The target is the S4 RNA-binding domain of tyrosine--tRNA ligase from Listeria welshimeri serovar 6b: VNLVDWLVSLGIEPSKRQAREDVTNGAIYINGERQQNVEKVIDASDRIENKFTIVRRGKKKYFLVSY

The starting binder is an antibody Fv: VH: QVQLVQSGAEVKKPGSSVKVSCKASGGSAIIGLDHWVRQAPGQGLEYLGTIIADFGVINYNEKFKGRVTITADKSTSTAYMELSSLRSEDTAVYYCARLVLSRSGVYRLYWGQGTMVTVSS VL: DVVMTQSPLSLPVTLGQPASISCRSSQSLVLKKGVSALFWFQQRPGQSPRRLIYKGSNRDSGVPDRFSGSGSGTDFTLKISRVEAEDVGVYYCMQAYVSPNTFGQGTKLEIK

Modelled complex:
Amino acid sequence: VNLVDWLVSLGIEPSKRQAREDVTNGAIYINGERQQNVEKVIDASDRIENKFTIVRRGKKKYFLVSY
Amino acid sequence: QVQLVQSGAEVKKPGSSVKVSCKASGGSAIIGLDHWVRQAPGQGLEYLGTIIADFGVINYNEKFKGRVTITADKSTSTAYMELSSLRSEDTAVYYCARLVLSRSGVYRLYWGQGTMVTVSS
Amino acid sequence: DVVMTQSPLSLPVTLGQPASISCRSSQSLVLKKGVSALFWFQQRPGQSPRRLIYKGSNRDSGVPDRFSGSGSGTDFTLKISRVEAEDVGVYYCMQAYVSPNTFGQGTKLEIK
């Protein structure tokens, strides 16, 4: 699943436009790692213990994705 | 730098319960995952469960059939593991380990010093 | 549960020489190309475990570069290019692909 689509589908971002902007500007972190590639695909390697992904948006907004 | 300090050694009778604490200091504003692992004398490592306190999410090893309860108190940065209906085979050193997601994107895993729990009749 | 089998279980090594520890899993641990849910830990005598390698080949912070992890699928190797006295201890592999996390039985590294 594409990073931008994934962020929108989860409600972390309100729209694809906002998601692309936030990713490009370096506001999105996946498991503590800044992600600025709007073409990134989210896959099993983005999971902690194959069960979780932690997303940060901006400076202090954290989201837990469970599988 | 995070330090994990666990509660002291305990001697318990079969059928009782033990609650081990794991207090973290340093890095307290960083999201972390607290894991619990045990090691019987002369044996390898065995996973018990994980808590992500900031989200209230807990995963358990089903082997323990509800005998293990993992909790956390975010205000004191302390995680707890309680094991009930103790048996002699539960004699082990119990470790907490915290996986910390730093702002720089570097994962770090810190370990407590271990808590010896002895179950004897 | 996924069974993790380590080889050898006892590994005496001369100081300064290389060491190699094998770990096999009962099923594939591949998350994507070049990334596996396989971890290596070191436990020195009387101490808590310490993670050395995460996700197959990535050295943890503060781990000397003489330690390297390799392998994919079901076969994994931890190598120490030149064994030092402080490397004495027991080494464990662990999988985190399928719940519950499971460990190998350990490899005890000793200096001859």
């Amino acid at each position: 699943v594409n990073l931008v689509d994934w962020l929108v589908s989860l409600g972390i971002e309100p729209s694809k436009r906002q998601a692309r902007e936030d990713v490009t500007n370096g506001a999105i972190y996946i498991n503590g790692e800044r992600q600025q590639n709007v073409e990134k695909v989210i896959d099993a390697s983005d999971r902690i213990e194959n069960k979780f992904t932690i997303v940060r948006r901006g400076k202090k907004k954290y989201f837990l994705v469970s599988y | 730098q995070v330090q994990l300090v666990q509660s002291g050694a305990e001697v318990k009778k079969p059928g009782s319960s033990v609650k081990v604490s794991c207090k973290a200091s340093g890095g307290s504003a960083i999201i972390g995952l607290d894991h619990w692992v045990r090691q019987a004398p002369g044996q390898g490592l065995e996973y018990l469960g994980t808590i992500i306190a900031d989200f209230g999410v807990i995963n358990y090893n089903e082997k323990f059939k509800g005998r293990v309860t993992i909790t956390a108190d975010k205000s004191t940065s302390t995680a707890y593991m309680e094991l009930s209906s103790l048996r002699s085979e539960d004699t082990a050193v119990y470790y907490c380990a915290r996986l910390v997601l730093s702002r720089s994107g570097v994962y770090r895993l810190y370990w407590g010093q271990g808590t010896m729990v002895t179950v004897s009749s | 549960d996924v069974v993790m089998t380590q080889s050898p279980l006892s590994l005496p090594v001369t100081l300064g020489q290389p060491a190699s520890i094998s770990c096999r899993s009962s099923q594939s641990l591949v998350l994507k190309k070049g990334v596996s849910a396989l971890f290596w830990f070191q436990q020195r005598p009387g101490q808590s475990p310490r993670r050395l390698i995460y996700k197959g080949s990535n050295r943890d912070s503060g781990v000397p570069d003489r330690f390297s992890g390799s392998g994919s699928g079901t076969d994994f190797t931890l190598k120490i290019s030149r064994v030092e006295a402080e490397d004495v201890g027991v080494y464990y592999c662990m999988q985190a692909y399928v719940s519950p996390n499971t460990f190998g039985q350990g490899t005890k590294l000793e200096i001859k």

HC and LC mark the binder's heavy and light chains, each numbered sequentially as shown. All structures and binding outcomes here are predictions, with no measured affinities behind them.

The site has two parts. The target's strands present a hydrophobic face of Phe52, Ile54, Tyr62, Phe63 and Leu64, which the starting binder covers mainly with CDR-H1 and CDR-H2. Beside it runs a largely polar target loop, Asp43 to Lys51, which forms hydrogen bonds with the light chain and HC His35. Each mutant is built on the running best, initially the starting design, and compared with it. Its changes carry forward only if it comes out ahead.

HC S102N scores about level with the starting design. Neither serine nor the somewhat larger asparagine keeps a steady contact with the target from this CDR-H3 position, so the exchange of small polar groups probably has little to act on.

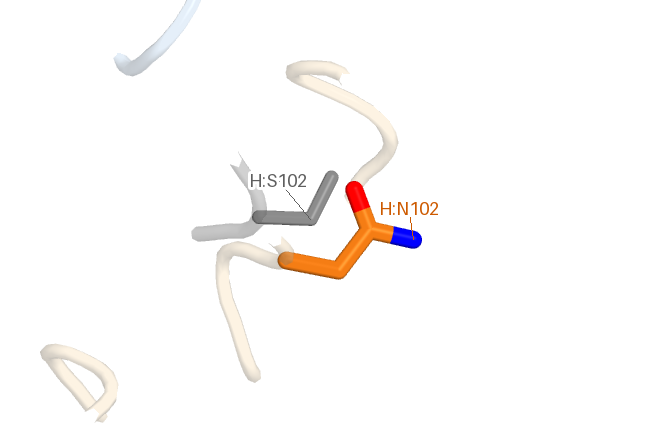
HC S102N, with no target residue near enough to draw; close-ups show the old side chain in gray, the new in orange and target residues in blue. In every panel, a dashed line is a polar contact in that particular model; the description keeps to bonds found in a majority of the models.

LC A96L leaves the prediction essentially unchanged. In CDR-L3, alanine only grazes target Glu49 and Asn50, while leucine reaches far enough to rest against Glu49. Added hydrocarbon offers a carboxylate no polar partner, which may be why the closer contact earns nothing.

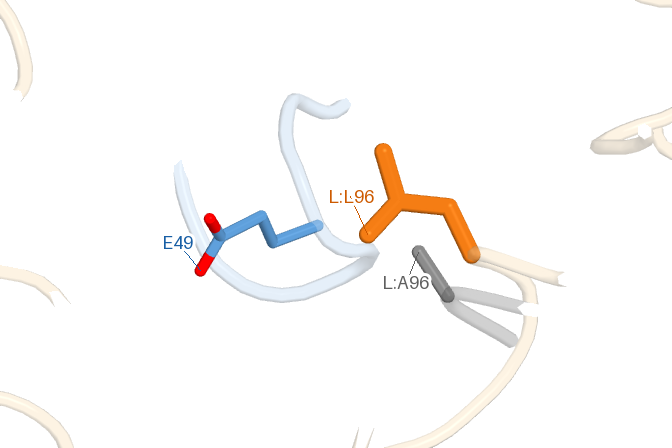
HC-side view aside, LC A96L is shown with target Glu49.

With HC L33V, the modelled interaction holds about steady. The CDR-H1 leucine lies against target Ile48 and Ile54, and the shorter valine scarcely reaches either. Leucine's hold on this hydrophobic patch seems to be worth little more than valine's light touch.

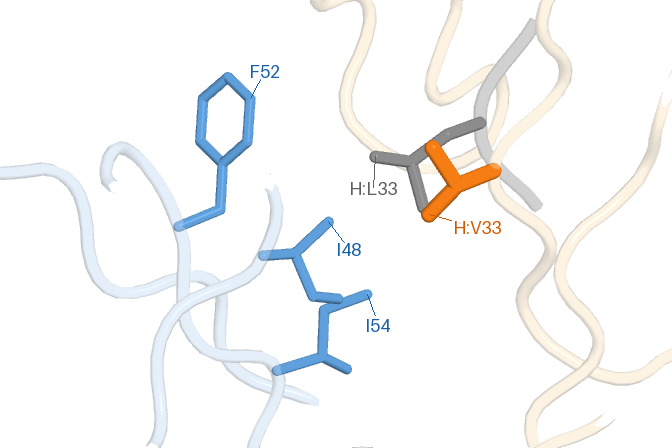
HC L33V with target Ile48, Phe52 and Ile54.

LC K55T is predicted to weaken binding. The CDR-L2 lysine donates a hydrogen bond to the backbone of target Ser45, across a distance that threonine is probably too short to span. The mutant cannot be placed reliably on the target, so this explanation rests on the old contact alone.

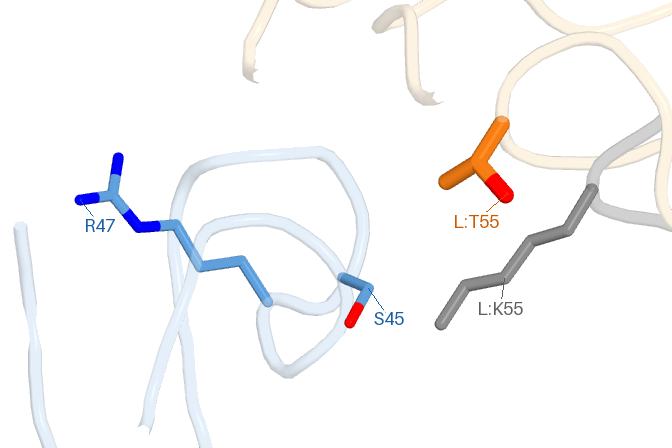
LC K55T with target Ser45 and Arg47.

HC L33F comes out ahead in the prediction and becomes the running best. Phenylalanine keeps leucine's contacts with target Ile48 and Ile54 and extends to Phe52. Its broad ring plausibly fills a hydrophobic space that leucine and valine both leave partly open. The surroundings adjust too: HC Ile31 meets target Ile54, HC Tyr107 meets target Ile48 and LC Ala96 settles against target Glu49, while HC Asn59 loses contact with target Lys51.

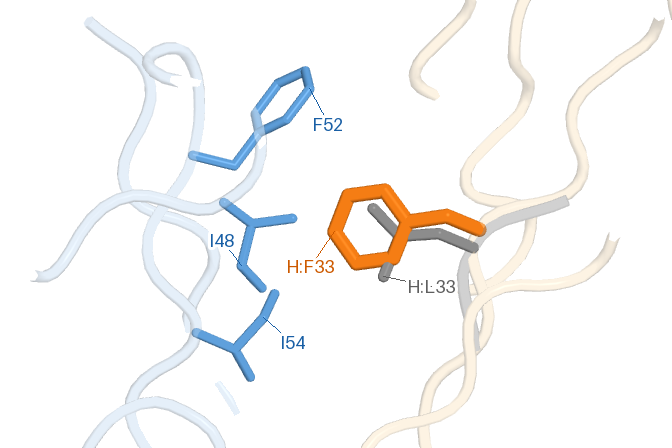
HC L33F with target Ile48, Phe52 and Ile54.

HC F55Y brings a large predicted loss. The CDR-H2 phenylalanine sits against target Tyr62, Phe63 and Leu64, and tyrosine differs from it only by a hydroxyl. That group may crowd the fit or be stripped of water without finding a hydrogen-bond partner. No dependable model of the mutant complex emerges to distinguish these possibilities.

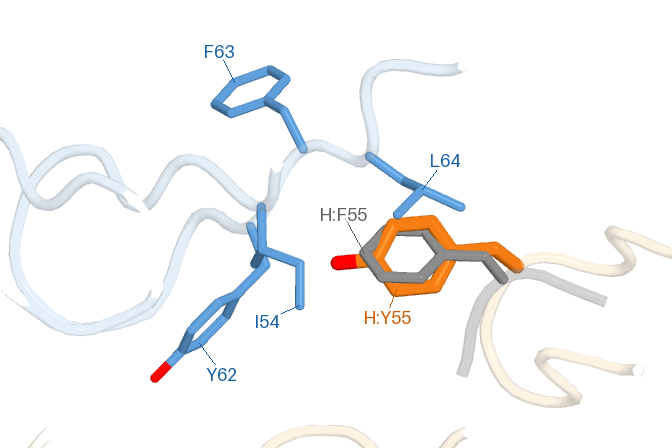
HC F55Y with target Ile54, Tyr62, Phe63 and Leu64.

HC V57I+G105R scores below the running best. In CDR-H2, valine contacts target Phe52 and Leu64, whereas isoleucine retains only Phe52. In CDR-H3, a glycine that brushes target Asn31, Gly32 and Glu33 gives way to an arginine that forms a salt bridge with Glu33. The cost could lie in the lost hydrophobic contact or in giving up glycine's backbone freedom. The two changes cannot be separated, but a new salt bridge evidently does not guarantee a predicted gain.

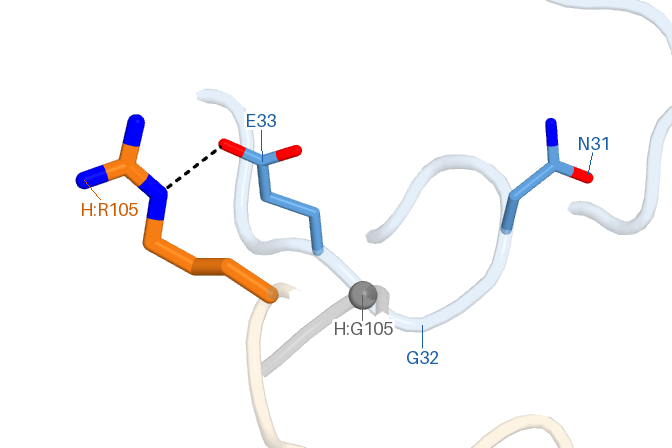
HC G105R with target Asn31, Gly32 and Glu33.

HC I30V makes no appreciable difference to the prediction. Both isoleucine and valine lean on target Tyr62 from CDR-H1, so isoleucine's extra carbon appears dispensable.

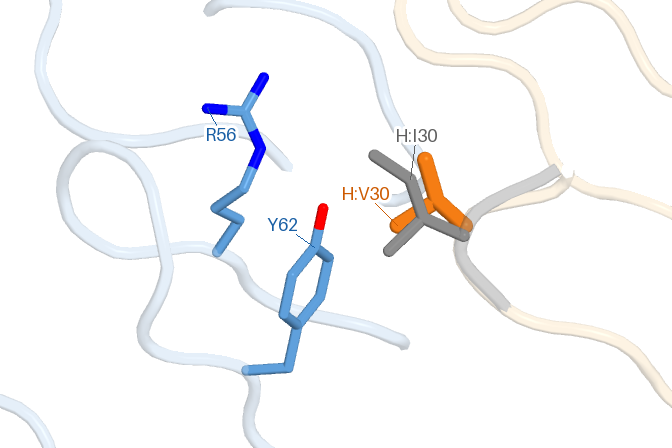
HC I30V with target Arg56 and Tyr62.

LC K32S scores on a par with the running best. The CDR-L1 lysine lies along target Ser45 and hydrogen-bonds to it, while serine makes only glancing contact with target Asp43 and Ser45. Water can often replace such a bond at little cost, which may be happening here.

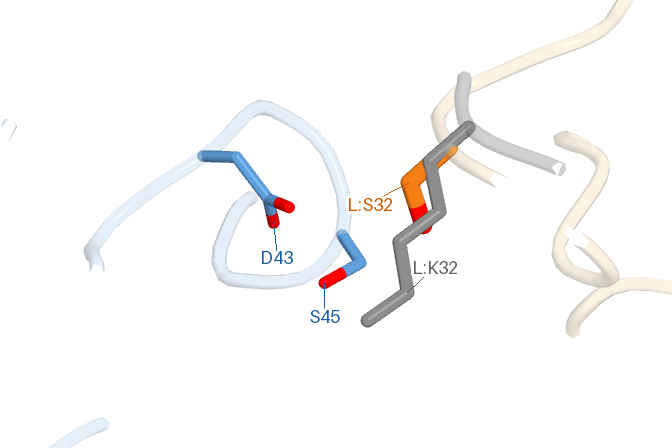
LC K32S with target Asp43 and Ser45.

With HC I31A+F33L, the modelled interaction gets weaker. Both changes shrink CDR-H1 side chains: HC Ile31 had touched target Ile54 and Tyr62, and HC Phe33 had covered target Ile48, Phe52 and Ile54. The mutant's binding geometry is uncertain, but reduced hydrophobic coverage is a likely cause. The return to leucine undoes an earlier predicted gain, so the alanine's own share is unknown.

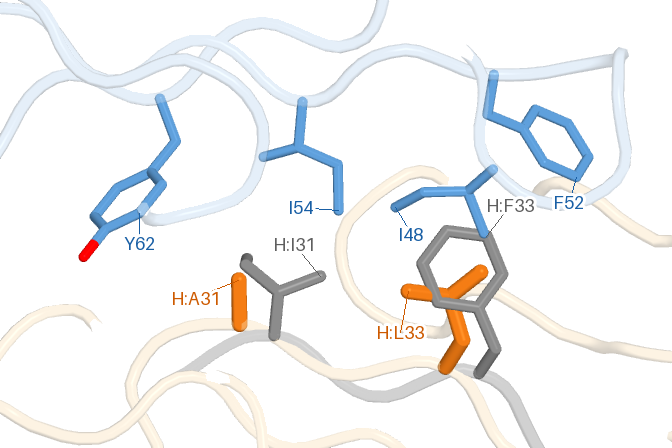
HC I31A+F33L with target Ile48, Phe52, Ile54 and Tyr62.

HC I30T+R103Q yields neither a clear predicted gain nor a loss. Threonine gives up isoleucine's contact with target Tyr62. In CDR-H3, arginine only skims target Gly32 and Glu33, whereas glutamine lies against target Arg56. The effects may cancel, or both may be small.

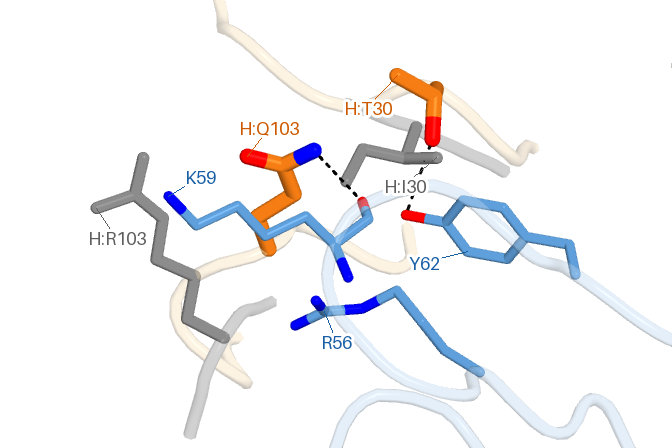
HC I30T+R103Q with target Arg56, Lys59 and Tyr62, the old binder superimposed on the new pose.

HC H35W comes out behind in the prediction. Tryptophan preserves the CDR-H1 histidine's hydrogen bond to target Glu49, and new bonds link HC Thr50 to target Glu49 and HC Asn59 to target Lys51. However, HC Ile31, Phe33 and Ile52 lose their respective contacts with target Ile54, Phe52 and Leu64. The bulky indole seems to shift the heavy chain on the hydrophobic face, at a cost the added hydrogen bonds do not repay.

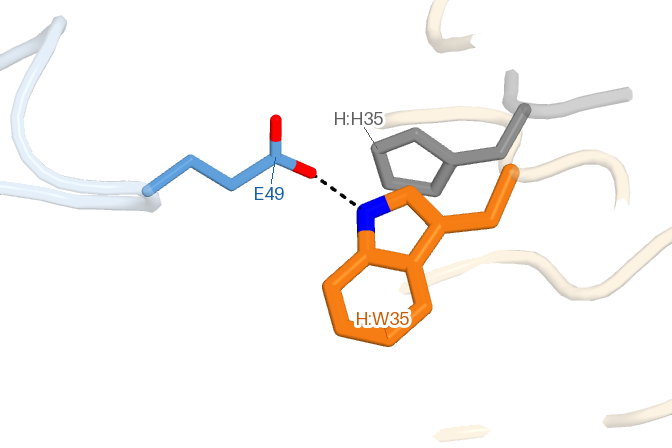
HC H35W with target Glu49.

LC A96S is predicted to leave binding much as it is. Serine rests against target Glu49 just as alanine now does, with no hydrogen bond evident from its hydroxyl. Together with the earlier leucine mutant, this suggests a position tolerant of different side chains.

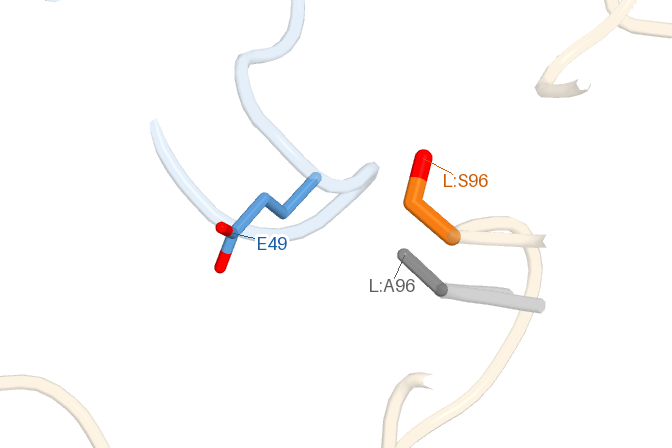
LC A96S with target Glu49.

HC Y107L + LC P100T gives a predicted gain, and both changes enter the running best. In CDR-H3, leucine keeps tyrosine's contact with target Ile48 but drops that with Asn31. At LC position 100, neither proline nor threonine steadily touches the target. Nearby in CDR-L3, however, LC Ala96 and Val98 gain backbone hydrogen bonds to target Lys51, as LC Ala96 leaves target Glu49. LC Lys32 also shifts its packing from target Ser45 to Asp43. Removing proline may let CDR-L3 present its backbone more favorably, but neither change is tested alone, so the credit belongs to the pair.

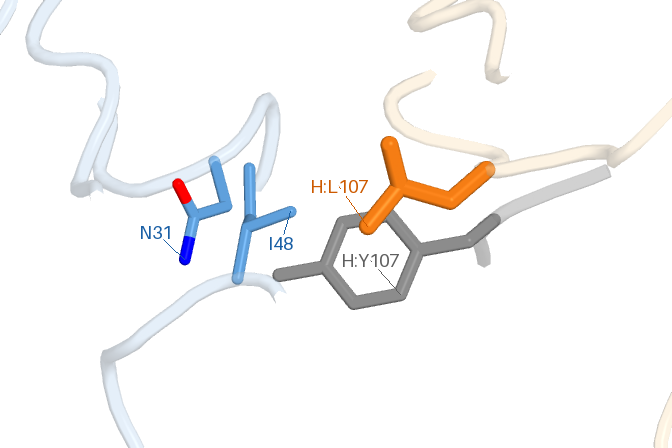
HC Y107L with target Asn31 and Ile48.

HC V57Y is predicted to strengthen binding and is carried forward. Tyrosine holds valine's contacts with target Phe52 and Leu64 and reaches on to Ser66. A long, flat side chain apparently spans these strands better than a compact branched one, consistent with isoleucine's narrower contact earlier. Elsewhere, HC Phe55 gains contact with target Ile54, HC Arg103 with target Arg56 and LC Ala37 with target Asn50, although the backbone of LC Tyr97 loses its hydrogen bond to that asparagine.

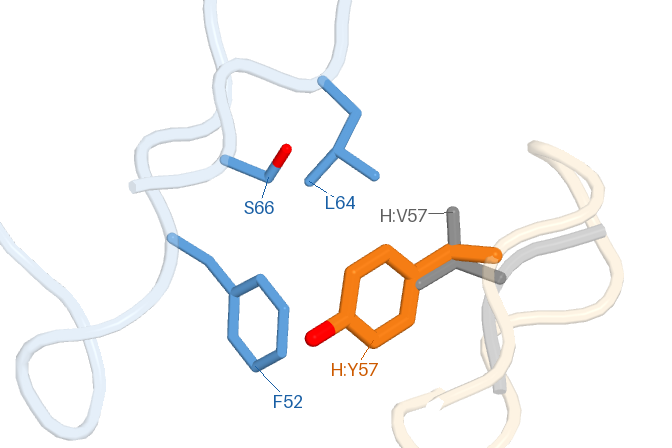
HC V57Y with target Phe52, Leu64 and Ser66.

LC V35N scores below the running best. The CDR-L1 valine lightly touches target Ala44 and Ser45, and asparagine only Ser45, a difference that hardly explains the result. The backbone hydrogen bond from LC Ala96 to target Lys51 also disappears, hinting at an indirect effect on how the light chain sits.

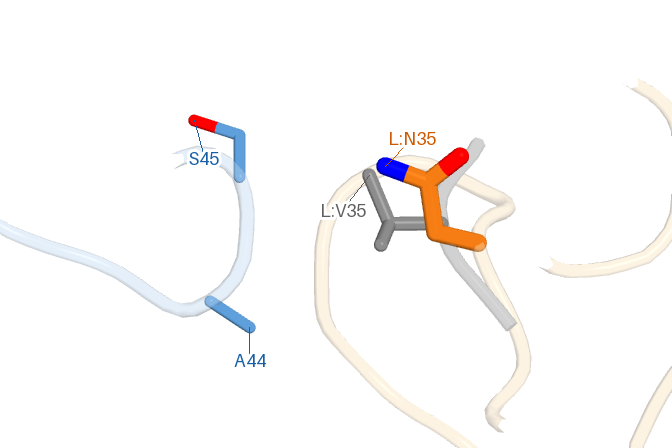
LC V35N with target Ala44 and Ser45.

The best design overall carries HC L33F+V57Y+Y107L and LC P100T. It scores far above the start, and its interface is modelled with confidence.

Its sequence is: VH: QVQLVQSGAEVKKPGSSVKVSCKASGGSAIIGFDHWVRQAPGQGLEYLGTIIADFGYINYNEKFKGRVTITADKSTSTAYMELSSLRSEDTAVYYCARLVLSRSGVLRLYWGQGTMVTVSS VL: DVVMTQSPLSLPVTLGQPASISCRSSQSLVLKKGVSALFWFQQRPGQSPRRLIYKGSNRDSGVPDRFSGSGSGTDFTLKISRVEAEDVGVYYCMQAYVSTNTFGQGTKLEIK

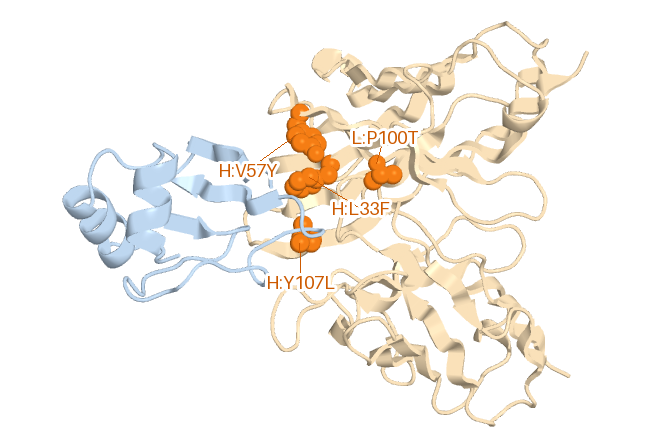
The final complex, with the target in pale blue, the binder in pale orange and side chains that differ from the start as orange spheres.

Against this target, the predictions favor broad, well-fitted coverage of the hydrophobic face. Aromatic rings carry much of it: HC Phe33 over target Ile48, Phe52 and Ile54; HC Phe55 against target Ile54 and Tyr62 to Leu64; and HC Tyr57 across target Phe52, Leu64 and Ser66. The aliphatic side chains of HC Ile31, Ile52, Leu101 and Leu107 fill in around them.

Along the target's polar loop, the predictions favor hydrogen-bond partners of suitable size and reach: a compact HC His35 for target Glu49, a long LC Lys55 for the backbone of target Ser45 and Arg47, and the CDR-L3 backbone for target Asn50 and Lys51. The bonds from that backbone to target Lys51 appear with the pairing of HC Leu107 and LC Thr100. HC positions 30 and 102 and LC positions 32 and 96 tolerate the changes tried.

The predictions disfavor tyrosine at HC 55 most of all, and also tryptophan at HC 35, threonine at LC 55, asparagine at LC 35 and shrinking HC 31 and 33 together. Mutants that add hydrogen bonds or a salt bridge while surrendering contact with the hydrophobic strands come out behind, so that packing is the feature to preserve.